# Side-chain replacements in an antibody Fv directed at a DUF4279 protein

The surface covered by this antibody Fv lay across several helices and adjoining loops of a DUF4279 domain-containing protein from Oxalobacteraceae. It combined acidic side chains with exposed backbone, small hydrophobic patches and some positive charge. All structures and binding effects described here were computed predictions, and experiments might show otherwise.

Target sequence: MNIATLKVYGDEAAVADVRDGLPSEPESDWKKGDTSPTGRTRLDHGFYATLGTDPDPDALMRKVRAYLHECQARGISFDVAPIQAELRVAFSPAAPNQGASTLDFTLADLSLLLEMGIALSISS

Starting Fv: VH: EVQLVQSGAEVKKPGESLKISCKGSGYVPVAVMMGWVRQMPGKGLEWMGIINRSGRLRRYSPSFQGQVTISADKSITTAYLQWSSLKASDTAMYYCAREEVRRDKIELHWGQGTLVTVSS VL: DIVMTQTPLSSPVTLGQPASISCRSSQSLLKDSGRNALYWLQQRPGQPPRLLIYEASKRASGVPDRFSGSGAGTDFTLKISRVEAEDVGVYYCMQSTDFPFTFGGGTKVEIK

A model of the two together, with the target as the first chain:
């Protein structure tokens, strides 16, 4: 199962404003001073929003594009200080008998991320 | 309450430049777009383009691409529509609009309009 | 570009009677979120446009409940249950699904 999430963090007012504009309800949030899952103190406000889950990487990317295009049509941009955003993709290995699984970003995908001010992080 | 105030009516000659403005009141949220709409005399509404708060999202209708420039100040408190060389066919009413999209509602606010008349 | 087609072009109506305006899009306006990115606007004579309906069916603040929107995908309808004198004007649909945003051609509602 692959999962794509948007992490947004920064000043309380800006984070709340972005949270209000998103097309979906964020799954979790934190406040400055909260303890993170790894035990560190949060230095800012933030939230995670799930953009999609899918075992097929191509279907996942279609969900990601649809979510980000809707955000763009709403006029949301994350490169307006004092906020930062990361598209985080958790990528599951292929089953032993299926060979390598790939997650493809087109030039249009990268341009969309840049235009909206979103950094990219991929893990497995 | 958001109020949008546009600059006053303009009478210009072909070939002259023009920059009209639309100033919004109140707090400007991150999820905001400022747009421009043309209405030629006796005709319908035509979407010209938009700019978002960062200025990175700037889109024009194909009919207006290269014909006008949409810009805004850093806070998007004021949006601008600009011609480098006016034509008689630019005679129209121009409206600005500010769209604020929330998960539970959309607000769309309109300026009063700026009449631009281009004639010899 | 998404083409928006409105019918009728003109809708003369007797006071107190209903009016119905149709808008059809060349492509689906349905977003993955389940929302239709369709607006209905009213422009009274000599005034700027005013938002009536967003997301196909939701009334904007201050809009009377005699205005209702319905439809999904490519076919949308604005209904005025009982036309009043202040409802005279031109009504537009607009889509915000994809750039460029586009308007319908307008429907003039007038009292006969």

Binder residues are marked HC (heavy chain) or LC (light chain), and unmarked residues belong to the target. Numbering runs sequentially along each chain rather than by an antibody scheme.

In the starting model, CDR-H1 lay against target Asp17, Val18 and the stretch from Arg74 to Ile76. CDR-H2 reached Ser77, Asp79 and Glu115, while CDR-H3 met the segment from Arg19 to Glu25. Each candidate was compared with its parent, the best design at that point.

## HC R102N

HC Arg102, in CDR-H3, only grazed target Asp20, Gly21 and Arg74. Its replacement by asparagine was a probable wash for predicted binding, and the parent was kept. The asparagine still brushed Asp20 and Arg74, and HC Arg53 gained a salt bridge to Asp17. So loosely engaged a side chain apparently had little to lose.

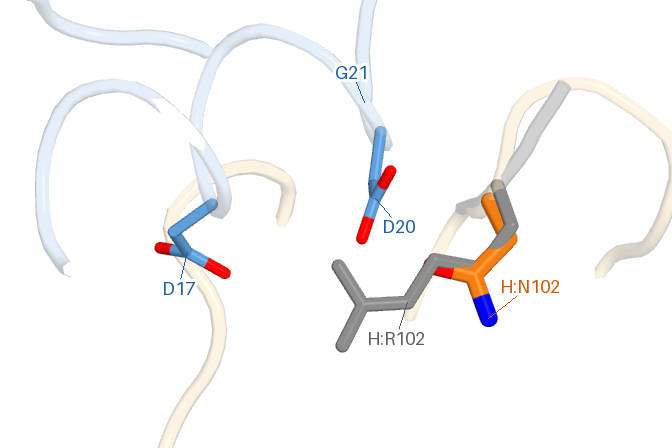
HC R102N is shown near target Asp17, Asp20 and Gly21, with the old side chain in gray, the new one in orange and target residues in blue. The close-ups each come from a single predicted structure, whose polar contacts are dashed; only those that persist from model to model count as bonds in the text.

## HC S54F/R59D

In CDR-H2, HC Ser54 hydrogen-bonded to target Ser77, and HC Arg59 formed a salt bridge with Glu115. Replacing them with phenylalanine and aspartate was predicted to disfavor binding, and the parent stood. The candidate could not be placed reliably on the target. Phenylalanine lacks the serine hydroxyl and aspartate could repel Glu115, so either change may have been responsible.

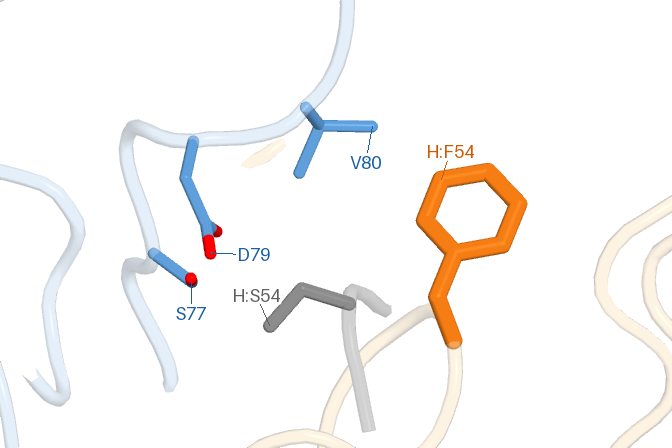
HC S54F is shown with target Ser77, Asp79 and Val80.

## HC V30A

HC Val30, in CDR-H1, rested against target Asp17 and Val18 and hydrogen-bonded to Asp17 through its backbone. When introduced here, alanine greatly improved predicted binding, and this candidate became the parent.

Alanine preserved those contacts. Elsewhere, HC Arg53 gained a salt bridge to Asp17 and HC Arg56 a hydrogen bond to the Glu115 backbone, although HC Arg103 lost its salt bridge to Glu25. Removing the branched side chain probably let CDR-H1 and CDR-H2 settle more closely onto the target.

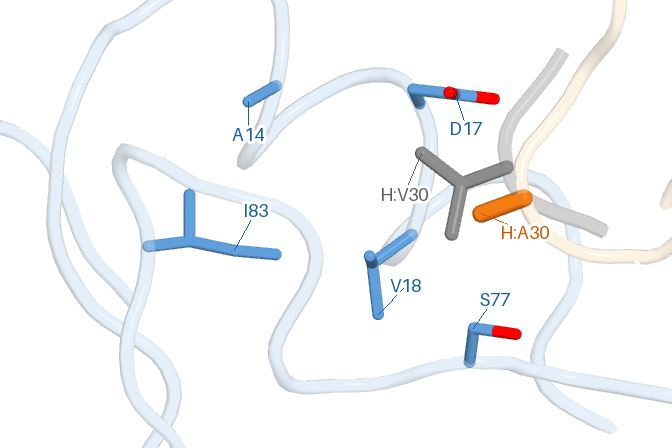
HC V30A is shown among target Ala14, Asp17, Val18, Ser77 and Ile83.

## HC Y27L

HC Tyr27, also in CDR-H1, lay against target Asp17 and hydrogen-bonded to it. The prediction for leucine was much worse binding, and it was not retained. No dependable model of the complex emerged. Leucine offers neither a hydroxyl nor a flat ring, which plausibly made it a poor partner for the aspartate.

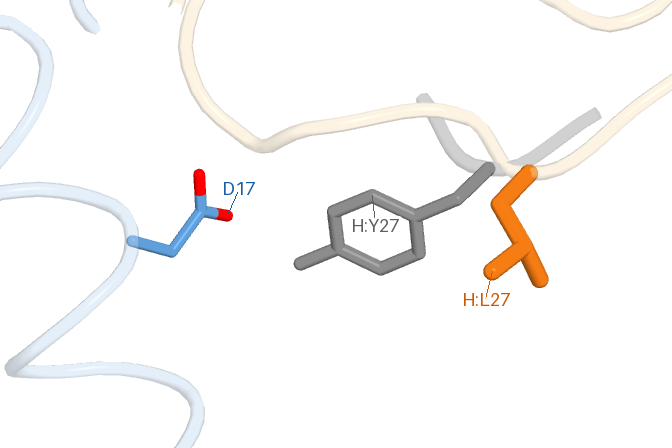
HC Y27L is overlaid on the parent's pose beside target Asp17.

## LC T97Y

LC Thr97, in CDR-L3, had no consistent contact with the target. Tyrosine was a probable improvement in modelled binding and was carried forward. It only brushed Ala73, but LC Arg35 now formed a salt bridge with Glu70, leaned on Pro23 and hydrogen-bonded to that proline's backbone. The benefit may therefore have been indirect, with the larger ring helping to position the neighboring CDR-L1.

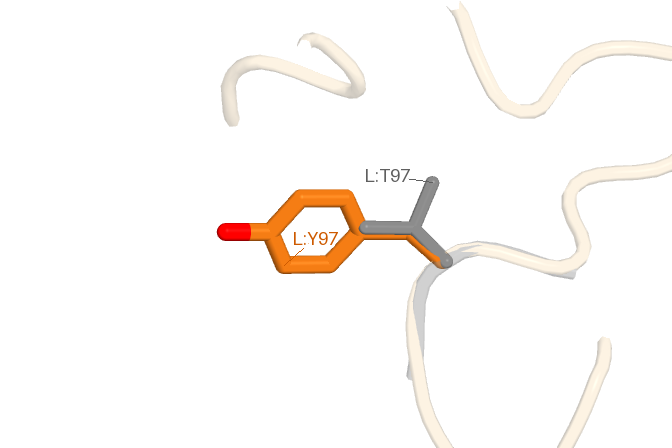
LC T97Y is shown with no target residue near enough to be drawn.

## LC R35Y

LC Arg35, in CDR-L1, engaged target Pro23 and Glu70 but also sat near the like charge of Arg74. Tyrosine at this position disfavored computed binding, so arginine stayed. The tyrosine touched Glu70 and hydrogen-bonded to it, but the salt bridge and the Pro23 contacts disappeared, and HC Met33 came away from Arg74. These losses seem to have outweighed any relief from charge repulsion.

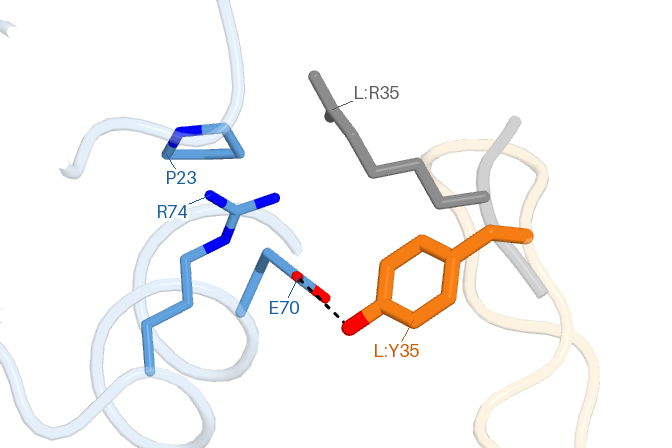
LC R35Y is shown with target Pro23, Glu70 and Arg74.

## HC P29E/LC F99V

HC Pro29 in CDR-H1 made glancing contact with target Asp17, while LC Phe99 in CDR-L3 covered Gln72 and Ala73. Introduced together, glutamate and valine at these respective positions severely impaired predicted binding, and neither was kept. The binding geometry was uncertain. A less rigid loop, a new negative charge near Asp17 and the missing aromatic ring were all possible causes that this candidate could not separate.

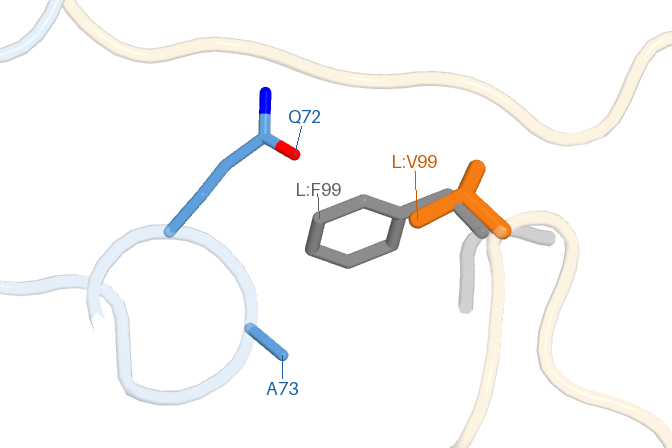
LC F99V is overlaid on the parent's pose beside target Gln72 and Ala73.

## LC F99A

This replacement removed only the LC Phe99 ring that lay over target Gln72 and Ala73. In short, binding was expected to be worse, and the parent remained. Alanine made no lasting target contact. LC Lys31 and LC Ser33 lost their hold on Glu70, and HC Met33 left Arg74, although HC Val32 gained a backbone hydrogen bond to that arginine. The ring probably helped to seat the light chain along this helix.

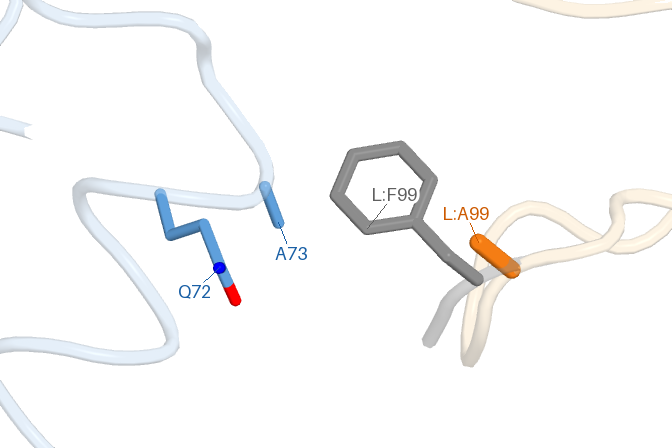
LC F99A is shown with target Gln72 and Ala73.

## HC N52H/R102H

HC Asn52, in CDR-H2, sat against target Gly75 and hydrogen-bonded to its backbone and to Ser77, while HC Arg102 rested on Asp20. Histidine at both positions was a probable large impairment of modelled binding, and the pair was dropped. No trustworthy pose was available to explain the result. A bulkier ring may not have reproduced the asparagine's close fit to the loop, but a contribution from HC R102H could not be excluded.

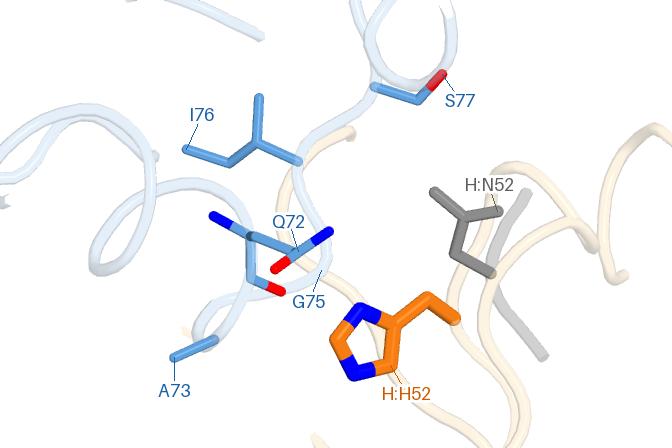
HC N52H is shown with target Gln72, Ala73, Gly75, Ile76 and Ser77.

## HC A30T

HC Ala30 touched target Asp17 and Val18, and its backbone hydrogen-bonded to Asp17 and to the Ser77 backbone. Threonine here was predicted to disfavor binding and was not adopted. It added a hydrogen bond to Asp17 and reached Val80, but the backbone pairing with Ser77 was lost. HC Asn52 and HC Ser54 also lost their bonds to Ser77, and HC Arg53 its salt bridge to Asp17. In this parent, the extra bulk apparently unsettled CDR-H2.

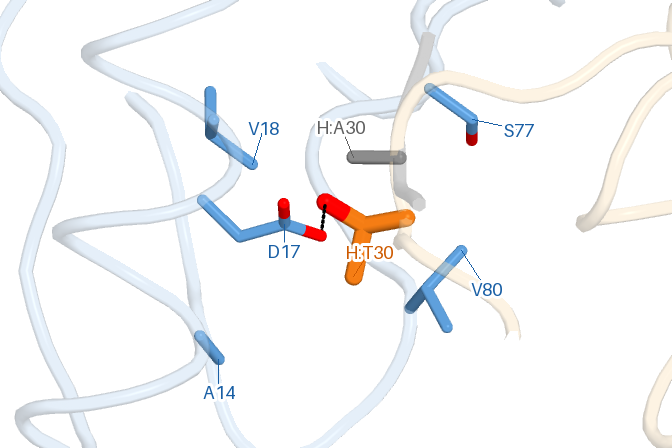
HC A30T is shown among target Ala14, Asp17, Val18, Ser77 and Val80.

## HC L57R

HC Leu57, in CDR-H2, lay against target Gln72 and Glu115. When placed there, arginine greatly impaired computed binding, and leucine was retained. The arginine touched the same residues without forming a salt bridge to Glu115. Meanwhile, HC Ala30 and HC Asn52 lost their hydrogen bonds to the backbones of Ser77 and Gly75, respectively, and HC Met33 left Arg74. Another long cation near HC Arg56 and HC Arg59 may have displaced the heavy chain, even with an acidic partner within reach.

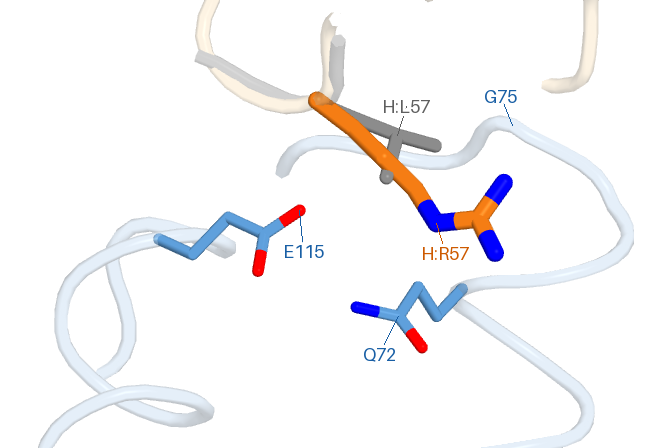
HC L57R is shown with target Gln72, Gly75 and Glu115.

## HC A30I

Isoleucine replaced HC Ala30, which contacted target Asp17, Val18 and the Ser77 backbone. The computed verdict was much worse binding, leaving the parent unchanged. Isoleucine kept the Asp17 and Val18 contacts and reached Ala14. As with threonine, however, the bonds to Ser77 from this position, HC Asn52 and HC Ser54 were lost, along with the HC Arg53 salt bridge. The larger side chain probably acted as a wedge, gaining hydrophobic contact at the expense of the polar network.

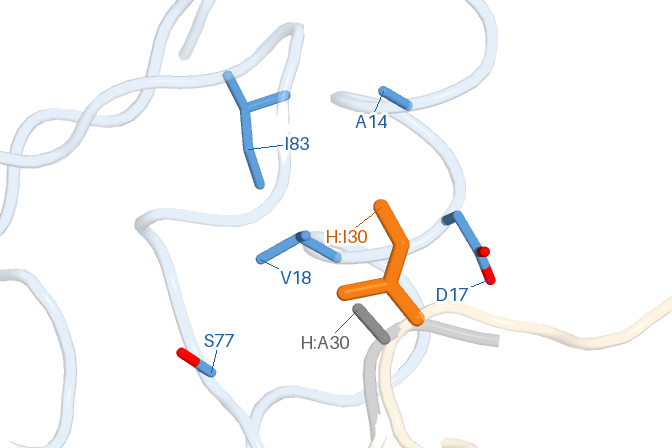
HC A30I is shown among target Ala14, Asp17, Val18, Ser77 and Ile83.

## LC F99W

LC Phe99, lying on target Gln72 and Ala73, was exchanged for tryptophan. This was a probable impairment of predicted binding, and phenylalanine stayed. Despite its size, tryptophan found no stable contact, and the changes around Glu70 and Arg74 matched those seen with alanine. Similar results from a smaller and a larger residue suggested that the site depended on the particular shape of phenylalanine.

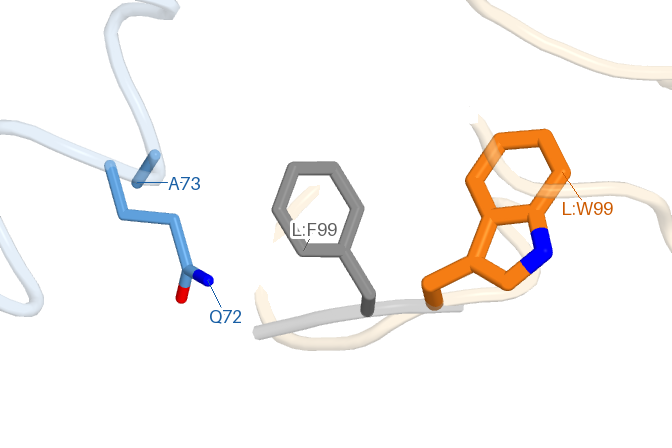
LC F99W is shown with target Gln72 and Ala73.

## HC I106R/LC K31F

HC Ile106 in CDR-H3 had no persistent target contact, and LC Lys31 in CDR-L1 leaned on Glu70. Their replacement by arginine and phenylalanine, respectively, favored modelled binding, and the candidate became the parent.

LC Phe31 spread across His69, Glu70 and Ala73, whereas HC Arg106 lay near the like charge of Arg74. HC Arg102 gained a backbone hydrogen bond to Arg74, and HC Arg103 settled against Ser24. Broader coverage of the helix and a shift in CDR-H3 were both plausible explanations, but neither replacement was tested alone.

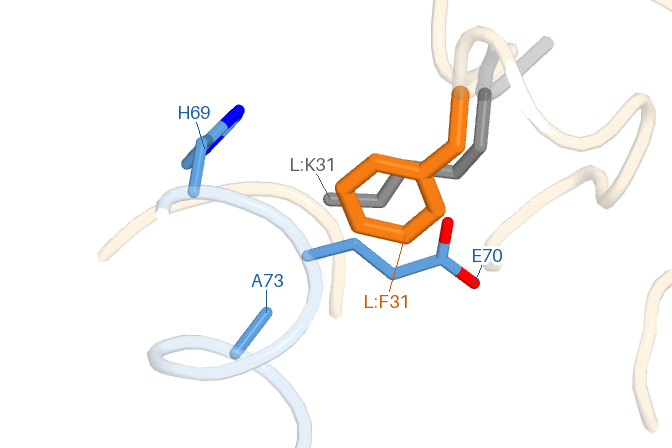
LC K31F is shown with target His69, Glu70 and Ala73.

## HC A30T in the HC I106R/LC K31F background

In the new parent, HC Ala30 still contacted target Asp17, Val18 and the Ser77 backbone. Introduced into this binder, threonine had essentially no effect on predicted binding, and alanine was kept. Threonine again added a hydrogen bond to Asp17 at the cost of the backbone pairing with Ser77 and the HC Arg53 salt bridge. This time, however, CDR-H2 held on to Ser77, HC Arg102 gained a salt bridge to Asp17, and HC Arg103 gained a backbone hydrogen bond to Arg74. The price of modest bulk here thus appeared to depend on the surrounding loops.

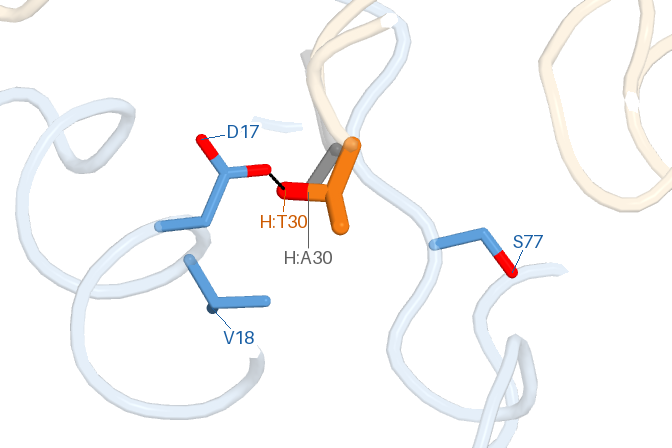
HC A30T is shown with target Asp17, Val18 and Ser77.

## HC V30A/I106R with LC K31F/T97Y

The best design combined these four replacements. It was predicted to bind far better than the starting Fv, and its interface was modelled with confidence.

Final Fv: VH: EVQLVQSGAEVKKPGESLKISCKGSGYVPAAVMMGWVRQMPGKGLEWMGIINRSGRLRRYSPSFQGQVTISADKSITTAYLQWSSLKASDTAMYYCAREEVRRDKRELHWGQGTLVTVSS VL: DIVMTQTPLSSPVTLGQPASISCRSSQSLLFDSGRNALYWLQQRPGQPPRLLIYEASKRASGVPDRFSGSGAGTDFTLKISRVEAEDVGVYYCMQSYDFPFTFGGGTKVEIK

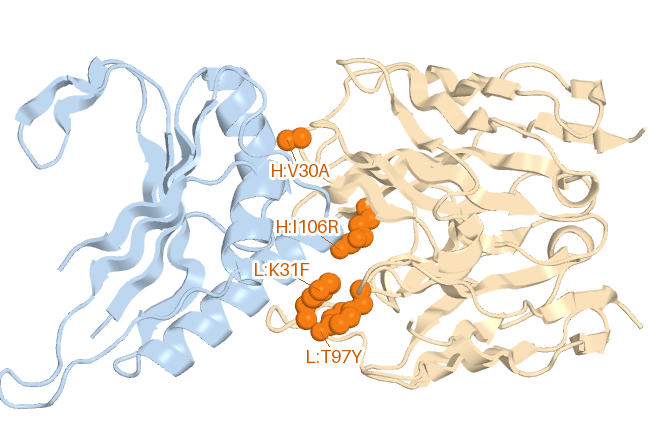
The whole final complex is shown with the target in pale blue, the binder in pale orange and the side chains that differ from the start as orange spheres.

The predictions favored a close heavy-chain fit against target Asp17 and the loop from Gly75 to Ser77. Alanine suited HC position 30, tyrosine at HC position 27 supplied a hydrogen bond to Asp17, and the compact, polar HC Asn52 and HC Ser54 bonded to the loop. Around this center, HC arginines 53, 56, 59, 102 and 103 paired with Asp17, Asp79, Glu115, Asp20 and Glu25, respectively, although HC Arg102 was replaceable in the starting design. Leucine was preferred to a further arginine at HC position 57.

On the light chain, the favored design laid LC Phe31, LC Tyr97 and LC Phe99 along the helix from His69 to Ala73, with LC Arg35 bridging Pro23 and Glu70. The models argued against removing that arginine, shrinking or enlarging LC Phe99, exchanging HC Tyr27 for leucine, or placing valine or isoleucine at HC position 30, where threonine was neutral at best. Added bulk or charge was disfavored when it cost CDR-H2 its hydrogen bonds to the target loop.